The target is the cell division protein BolA from Gammaproteobacteria, and the binder is an antibody Fv. Nothing here has been measured: the structures and every effect on binding are a model's predictions.

Target: METNQVETLLKDALSLDEIIVKANGSHYEVIAVGTCFDGLRRLKREQLIYGPLMDTIKDGTIHAVSIRAFTPDEWQKERKFILPQ

Starting design: VH: EVQLVESGGGLVQPGGSLRLSCAASGFTFSLKTMSWVRQAPGKGLEWVSLILYNGIAYYADSVKGRFIISRDNSKNTLYLQMNSLRAEDTAVYYCARVGSYPAMRVWGQGTTVTVSS VL: DIQLTQSPSFLSASVGDRVTITCRASQGVGKRLAWYQQKPGKAPKLLIYGASNLQSGVPSRFSGSGSGTEFKLTISSLQPEDFATYYCQQSRSLSSITFGQGTRLEIK

Structure prediction before any mutation:
Amino acid sequence: METNQVETLLKDALSLDEIIVKANGSHYEVIAVGTCFDGLRRLKREQLIYGPLMDTIKDGTIHAVSIRAFTPDEWQKERKFILPQ
Amino acid sequence: EVQLVESGGGLVQPGGSLRLSCAASGFTFSLKTMSWVRQAPGKGLEWVSLILYNGIAYYADSVKGRFIISRDNSKNTLYLQMNSLRAEDTAVYYCARVGSYPAMRVWGQGTTVTVSS
Amino acid sequence: DIQLTQSPSFLSASVGDRVTITCRASQGVGKRLAWYQQKPGKAPKLLIYGASNLQSGVPSRFSGSGSGTEFKLTISSLQPEDFATYYCQQSRSLSSITFGQGTRLEIK
């Protein structure tokens, strides 16, 4: 599954501000920024992102997903330490 | 072709109830955030409610406790149950698909609700 | 609730003019600001999302700018079909989405 397809899927499902998806084979790294994460702990944020991907994970197209989910305020503080070079 | 078609509007007395439907086609409805937005005659736009893909819902203060947004993903349909209707609920009700930076990307043509004795 | 105040509320301009509509938020909304066009008897149409991103299919004469509390919609060369009412919308929180009061644009 192409990374831009994953980005579009998650952006639409959660109405995200920003999303960055990287793939190395079937391992996917997701950085997601959105207001839907406000007030949620890490596990709940991960569950929101896993939901739209569940069928793709079950069929083996995506083998592993690592997730970093931020509110917009958190992202403002963290983006310079996380953005790829 | 992406389409949203609202139905269920009509004339209802104050204190009555009405259920609006929005039939969606041309996209994977089960994976999209959806919203209701209304417009009273001659007035501006007013957000009513929003629902995530998994059923988590949010409401404007003016409708909390009276309106219930829901979705049936197997029927590609969004609903708005409106209870305890008031004259100020009179409006055209639009169904919308919500995109990034939560903006209303796709709109239906609306269904009219009139609350009058 | 975050209130959005648009200025001007009414604008009359000629074809070819550059038009700017301002939206001011009572609190900072970051870049979570959208612009809509609504023609009489029609549903609104998204023009700009995320303060400055042009929606697909919208003519390039439309542009958006700003962040935080002050935002602008600019039409670089006004066309006859741009007669409409324009709304800004903020989405800082999913529990509190609001629209500006609207700007009615008439073509001379």

Numbering is sequential along each chain. H: and L: mark the antibody's heavy and light chains, and unprefixed residues are the target's.

The starting design sits over a target helix that runs through a loop at Ser15 into a strand at Asp17. CDR-H1 lies against that helix, CDR-H3 meets the loop and strand, and H:Tyr53 of CDR-H2 reaches across to a second helix. L:Arg32 forms a salt bridge with Asp17. This design begins as the running best.

In CDR-H3, H:Val98 hydrogen-bonds to Ser15 through its backbone. Is a colleague right to expect H:V98Q to bind more poorly?

Result: No, predicted binding is comparable, and valine stays. Glutamine only grazes Asp12 and Ser15, so the backbone bond seems dispensable.

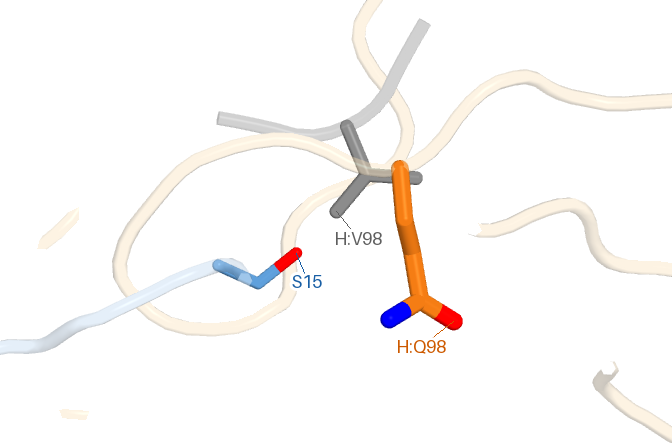
H:V98Q beside Ser15, with the old side chain gray, the new one orange and the target blue. In every panel, a dashed line is a polar contact in that particular model; only those that persist from model to model count as bonds in the text.

Nearby, H:Ser100 only brushes Lys11, Ser15 and Leu16. Which better describes H:S100Q, a stronger binder or a weaker one?

Result: A stronger one in the model, and it becomes the running best. Glutamine packs against Lys11 and hydrogen-bonds to the Asp17 backbone, probably because its longer side chain spans a gap that serine cannot.

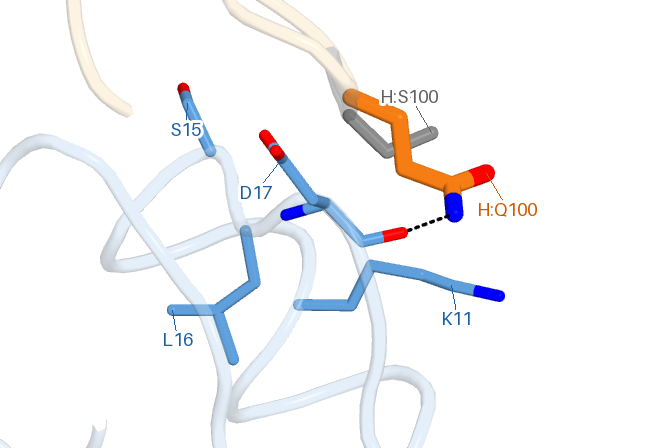
H:S100Q with Lys11, Ser15, Leu16 and Asp17.

L:Arg32 of CDR-L1 pairs with Asp17 and lies against Pro72, while L:Ser91 of CDR-L3 grazes Thr35. Does L:R32W + L:S91Q sacrifice binding strength?

Result: Yes, a great deal of predicted strength, and the pair is dropped. The model cannot place this candidate reliably. Tryptophan cannot form the salt bridge, a plausible cause, but either mutation could be responsible.

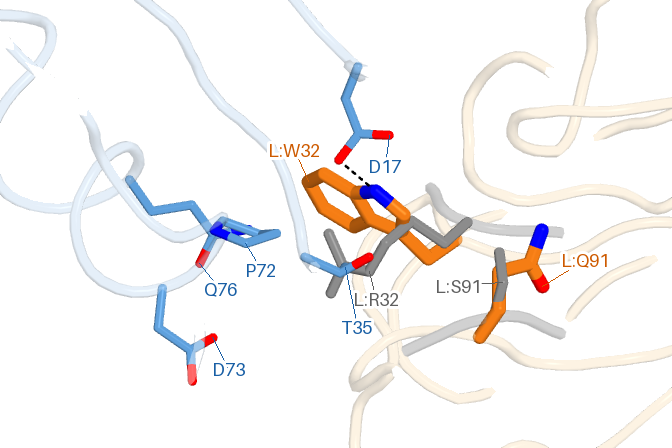
L:R32W + L:S91Q with Asp17, Thr35 and Pro72.

H:Pro102 of CDR-H3 lightly touches Ser15, Asp17 and Thr35. Rank H:P102G against the running best: which should bind more strongly?

Result: The candidate is predicted to be stronger and takes over. Glycine itself hardly meets Ser15, but L:Arg32 gains a hydrogen bond to that residue's backbone while leaving Pro72. H:Thr33 and H:Val98 lose their bonds to Ser15. Removing the rigid ring may let the loops settle differently around the target.

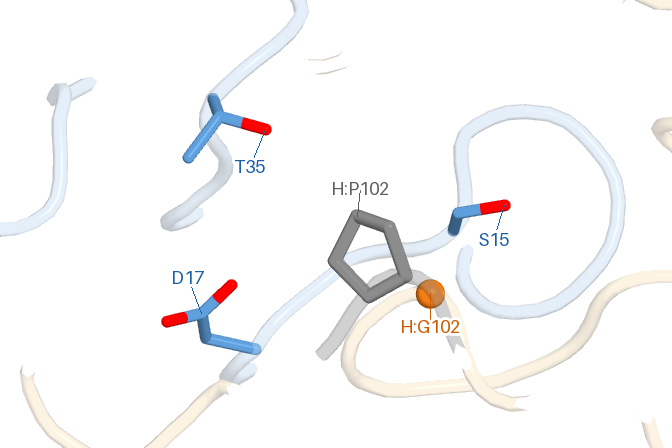
H:P102G with Ser15, Asp17 and Thr35.

H:Thr33 of CDR-H1 hydrogen-bonds to the Ala13 backbone, and H:Leu52 of CDR-H2 skims Ala13. True or false: H:T33I + H:L52I would favor binding.

Result: True, the model says, and both are carried forward. H:Ile33 packs against Ala13, Leu14 and Ser15, while H:Ile52 makes no lasting contact. H:Gly102 and L:Arg32 gain hydrogen bonds to Ser15, and L:Arg92 to Thr35, though L:Leu94 leaves Cys36. Nonpolar packing at the helix's end is a likely benefit, but the two mutations share the credit.

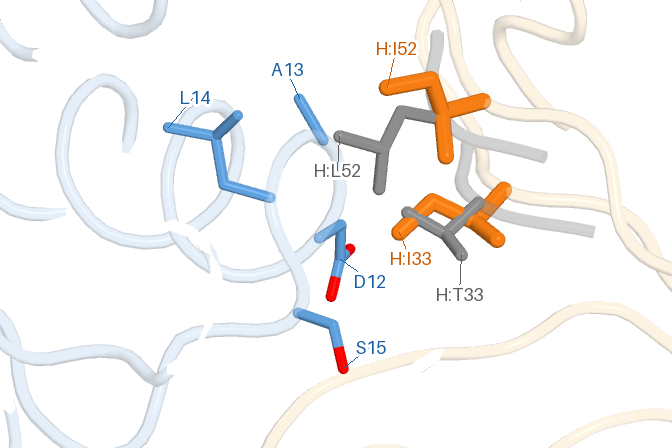
H:T33I + H:L52I with Asp12, Ala13, Leu14 and Ser15.

L:Leu94 of CDR-L3 now rests on Ser15. A colleague suspects that L:L94Y binds more poorly; do you agree?

Result: Computed binding is about the same, so leucine remains. Tyrosine packs against Leu14 and Cys36 and hydrogen-bonds to the Leu14 backbone, but H:Gly99 and H:Gly102 lose their bonds to Ser15. Gains and losses appear to cancel.

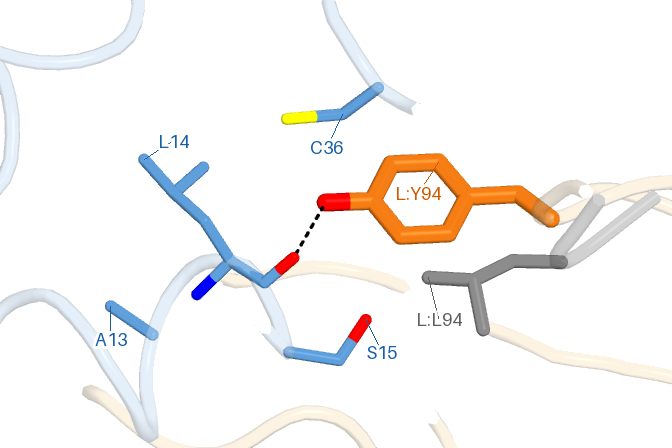
L:L94Y with Ala13, Leu14, Ser15 and Cys36.

L:Arg32 hydrogen-bonds to Ser15, packs against Asp17 and Thr35, and keeps its salt bridge. Is L:R32Y a stronger binder or a weaker one?

Result: A much weaker one by prediction, and arginine stays. Tyrosine lies against Asp17, Thr35 and Pro72 and bonds to the Thr35 backbone. That apparently cannot replace arginine's charge pairing and its hold on Ser15.

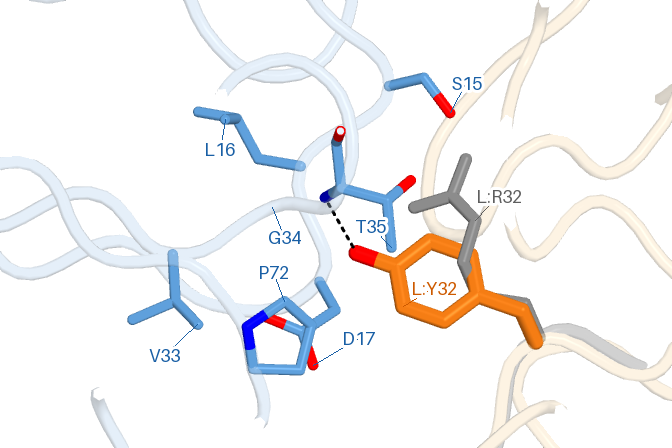
L:R32Y with Ser15, Asp17, Thr35 and Pro72.

H:Ile33 covers Ala13, Leu14 and Ser15. Does H:I33S cost binding strength?

Result: Yes, predicted strength falls, and isoleucine is kept. Serine bonds to the Ala13 backbone as threonine did, but the packing goes, along with the hydrogen bonds that arrived with the isoleucine pair. This suggests that nonpolar bulk here helps seat the neighboring loops.

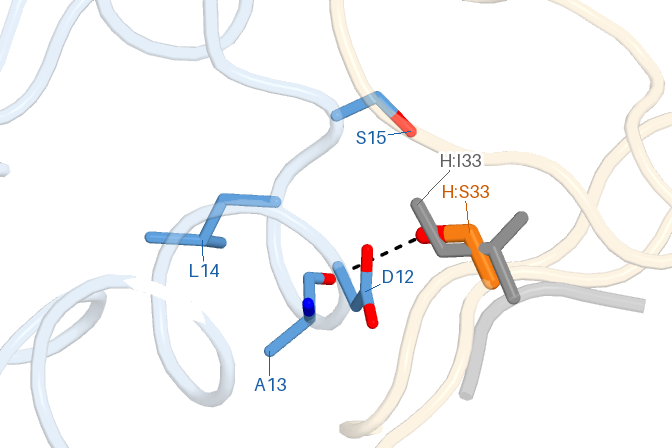
H:I33S with Asp12, Ala13, Leu14 and Ser15.

H:Leu31 of CDR-H1 packs against Leu9 and Pro52. H:Tyr53 lies on Leu14, Gly51 and Pro52 and hydrogen-bonds to the Leu48 backbone. Which should bind more strongly, H:L31M + H:Y53E or the running best?

Result: The running best, by a wide computed margin, and it stays. No dependable pose emerges for the candidate. Glutamate's charge probably suits this largely nonpolar patch poorly, although methionine's part cannot be separated out.

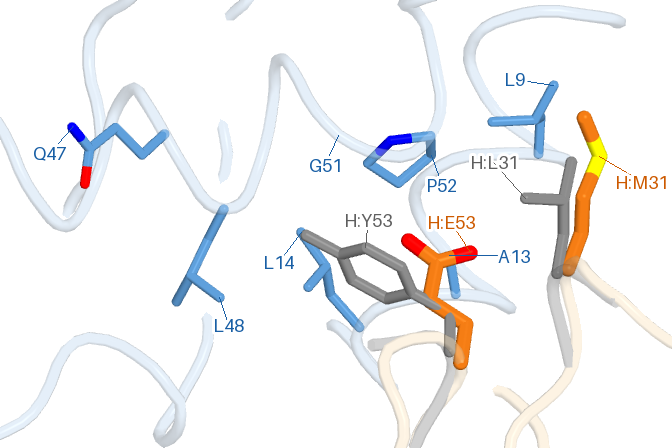
H:L31M + H:Y53E laid onto the earlier design's pose, with Leu9, Leu14, Leu48 and Pro52.

Return to H:Ile33, on Ala13, Leu14 and Ser15. True or false: H:I33F would favor binding.

Result: False; it is predicted to disfavor binding greatly, and is discarded. Phenylalanine keeps those contacts and adds Cys36. H:Tyr53 gains contact with Leu48, and H:Gln100 and H:Arg105 with Asp12, but H:Leu31 leaves Leu9, H:Lys32 leaves Asp12, and L:Arg92 loses its bond to Thr35. The ring may be too large, shifting CDR-H1 on the helix.

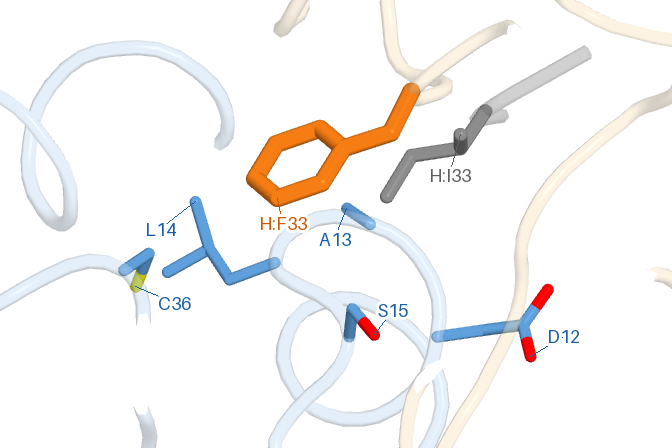
H:I33F with Ala13, Leu14, Ser15 and Cys36.

H:Tyr101 of CDR-H3 bonds backbone to backbone with Leu16, packs against Asp17 and hydrogen-bonds to its backbone. Would a colleague be right that H:Y101F binds more poorly?

Result: No, modelled binding is comparable, and tyrosine stays. Phenylalanine keeps the packing and the Leu16 bond, losing only the bond to Asp17, so the hydroxyl seems to add little.

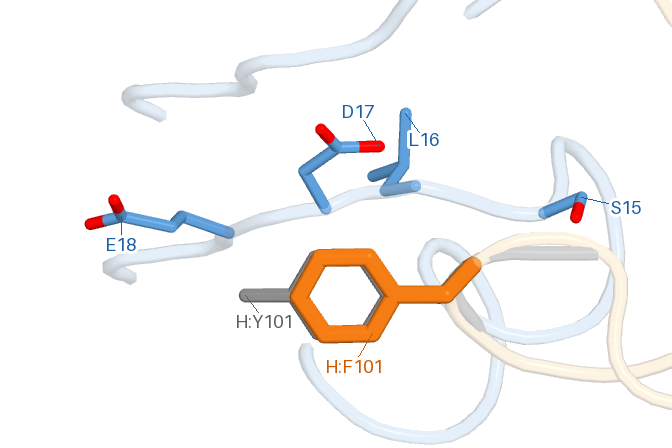
H:Y101F with Ser15, Leu16, Asp17 and Glu18.

H:Tyr53 bridges Leu14 and the second helix, while H:Tyr101 holds Leu16 and Asp17. Does H:Y53V + H:Y101V make a stronger binder or a weaker one?

Result: A weaker one in the prediction, so both tyrosines remain. H:Val53 reaches only Ala13, whereas H:Val101 still packs against Asp17 and makes backbone bonds with Ser15 and Leu16. Losing the second helix is the likelier cause, though neither mutation is tested alone.

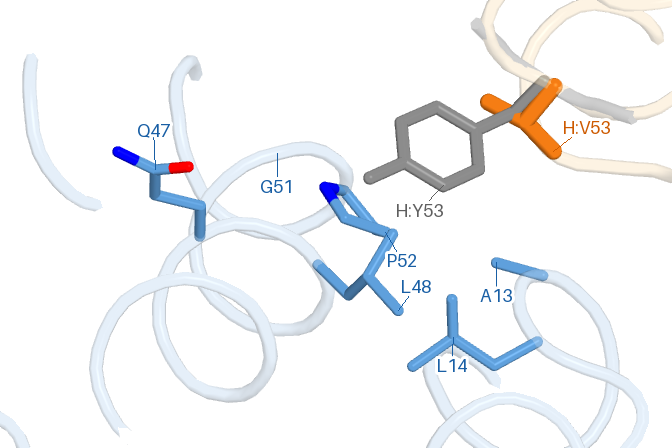
H:Y53V with Ala13, Leu14, Leu48, Gly51 and Pro52.

H:Gly102 hydrogen-bonds to Ser15 through its backbone. Does H:G102N give up binding strength?

Result: Yes, the predicted loss is large, and glycine stays. Asparagine adds its own bond to Ser15, and H:Tyr53 and L:Leu94 pick up Leu48 and Cys36. However, L:Arg32 lets go of Ser15, and H:Tyr101 of Leu16. As with proline, anything larger than glycine may crowd this spot or restrict the loop.

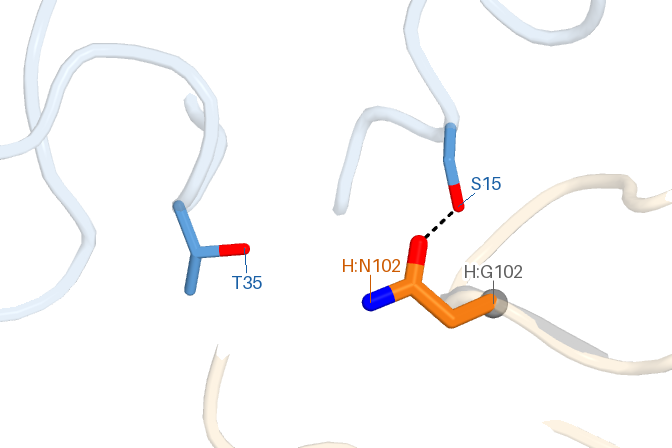
H:G102N with Ser15 and Thr35.

H:Tyr53 lies on Leu14, Gly51 and Pro52, and L:Arg32 engages Ser15, Asp17 and Thr35. How does H:Y53K + L:R32I rank against the running best?

Result: The running best is expected to bind far more strongly and is retained. The candidate's placement is too uncertain to read contacts from. It brings a charge to a nonpolar patch and removes the charge facing Asp17, and either could hurt.

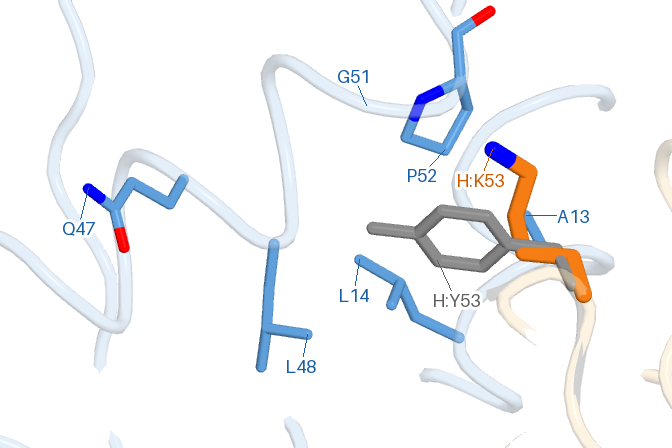
H:Y53K laid onto the earlier design's pose, with Leu14, Leu48, Gly51 and Pro52.

L:Ser93 of CDR-L3 just skims Thr35. True or false: L:S93G would favor binding.

Result: False; predicted binding is essentially unaffected, and serine stays. Glycine skims Thr35 too, suggesting that this side chain contributes little.

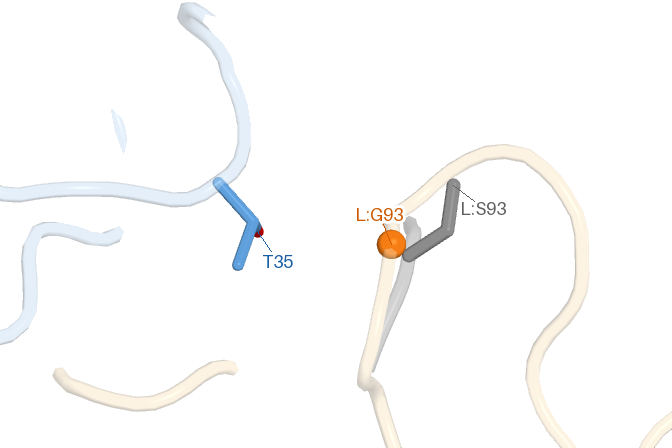
L:S93G beside Thr35.

H:Asn54 of CDR-H2 makes only glancing contact with Leu48. Is a colleague right to think that H:N54F binds more poorly?

Result: Yes, far more poorly in the model, so asparagine stays. Phenylalanine does pack against Leu48, and the contacts leave the loss unexplained.

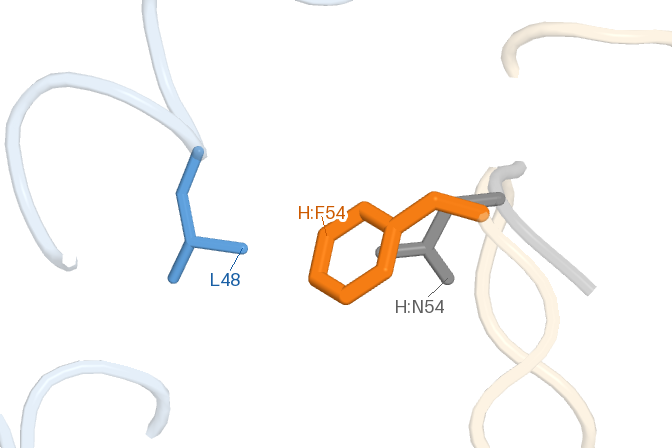
H:N54F beside Leu48.

The overall best carries H:T33I + H:L52I + H:S100Q + H:P102G. It has a confidently modelled interface and is predicted to bind far better than the start.

Final design: VH: EVQLVESGGGLVQPGGSLRLSCAASGFTFSLKIMSWVRQAPGKGLEWVSLIIYNGIAYYADSVKGRFIISRDNSKNTLYLQMNSLRAEDTAVYYCARVGQYGAMRVWGQGTTVTVSS VL: DIQLTQSPSFLSASVGDRVTITCRASQGVGKRLAWYQQKPGKAPKLLIYGASNLQSGVPSRFSGSGSGTEFKLTISSLQPEDFATYYCQQSRSLSSITFGQGTRLEIK

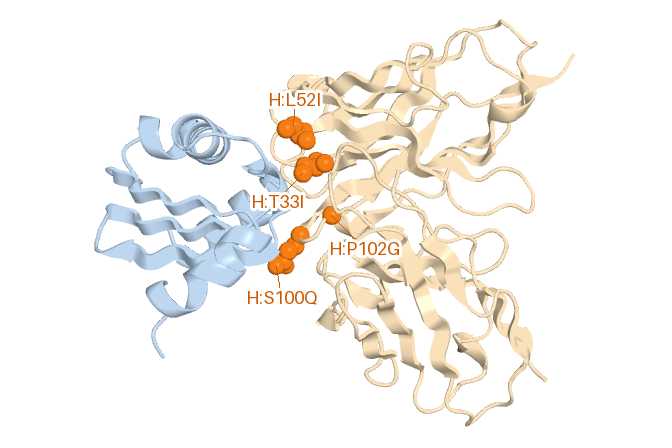
The final complex, with the target pale blue, the binder pale orange and the side chains that differ from the start as orange spheres.

For this target, the predictions favor polar contacts around Ser15, Leu16 and Asp17. That means arginine at L:32 for the salt bridge and hydrogen bonds, a long polar side chain such as glutamine at H:100, and glycine at H:102. H:101 supplies a backbone bond and accepts either tyrosine or phenylalanine, while L:Arg92 extends the interface to Thr35 and forms a salt bridge with Asp38.

On the helices, they favor well-fitted nonpolar packing: isoleucine at H:33, with H:Leu31 and H:Tyr53 covering Leu9, Leu14, Gly51 and Pro52. The evidence for those last two comes only from paired mutations. H:98, L:93 and L:94 tolerate the substitutions tried.

The predictions argue against removing the charge at L:32, adding a side chain at H:102, putting serine or phenylalanine at H:33, or placing phenylalanine at H:54, and more tentatively against small or charged residues at H:53. A new contact counts for little if it dislodges those around it.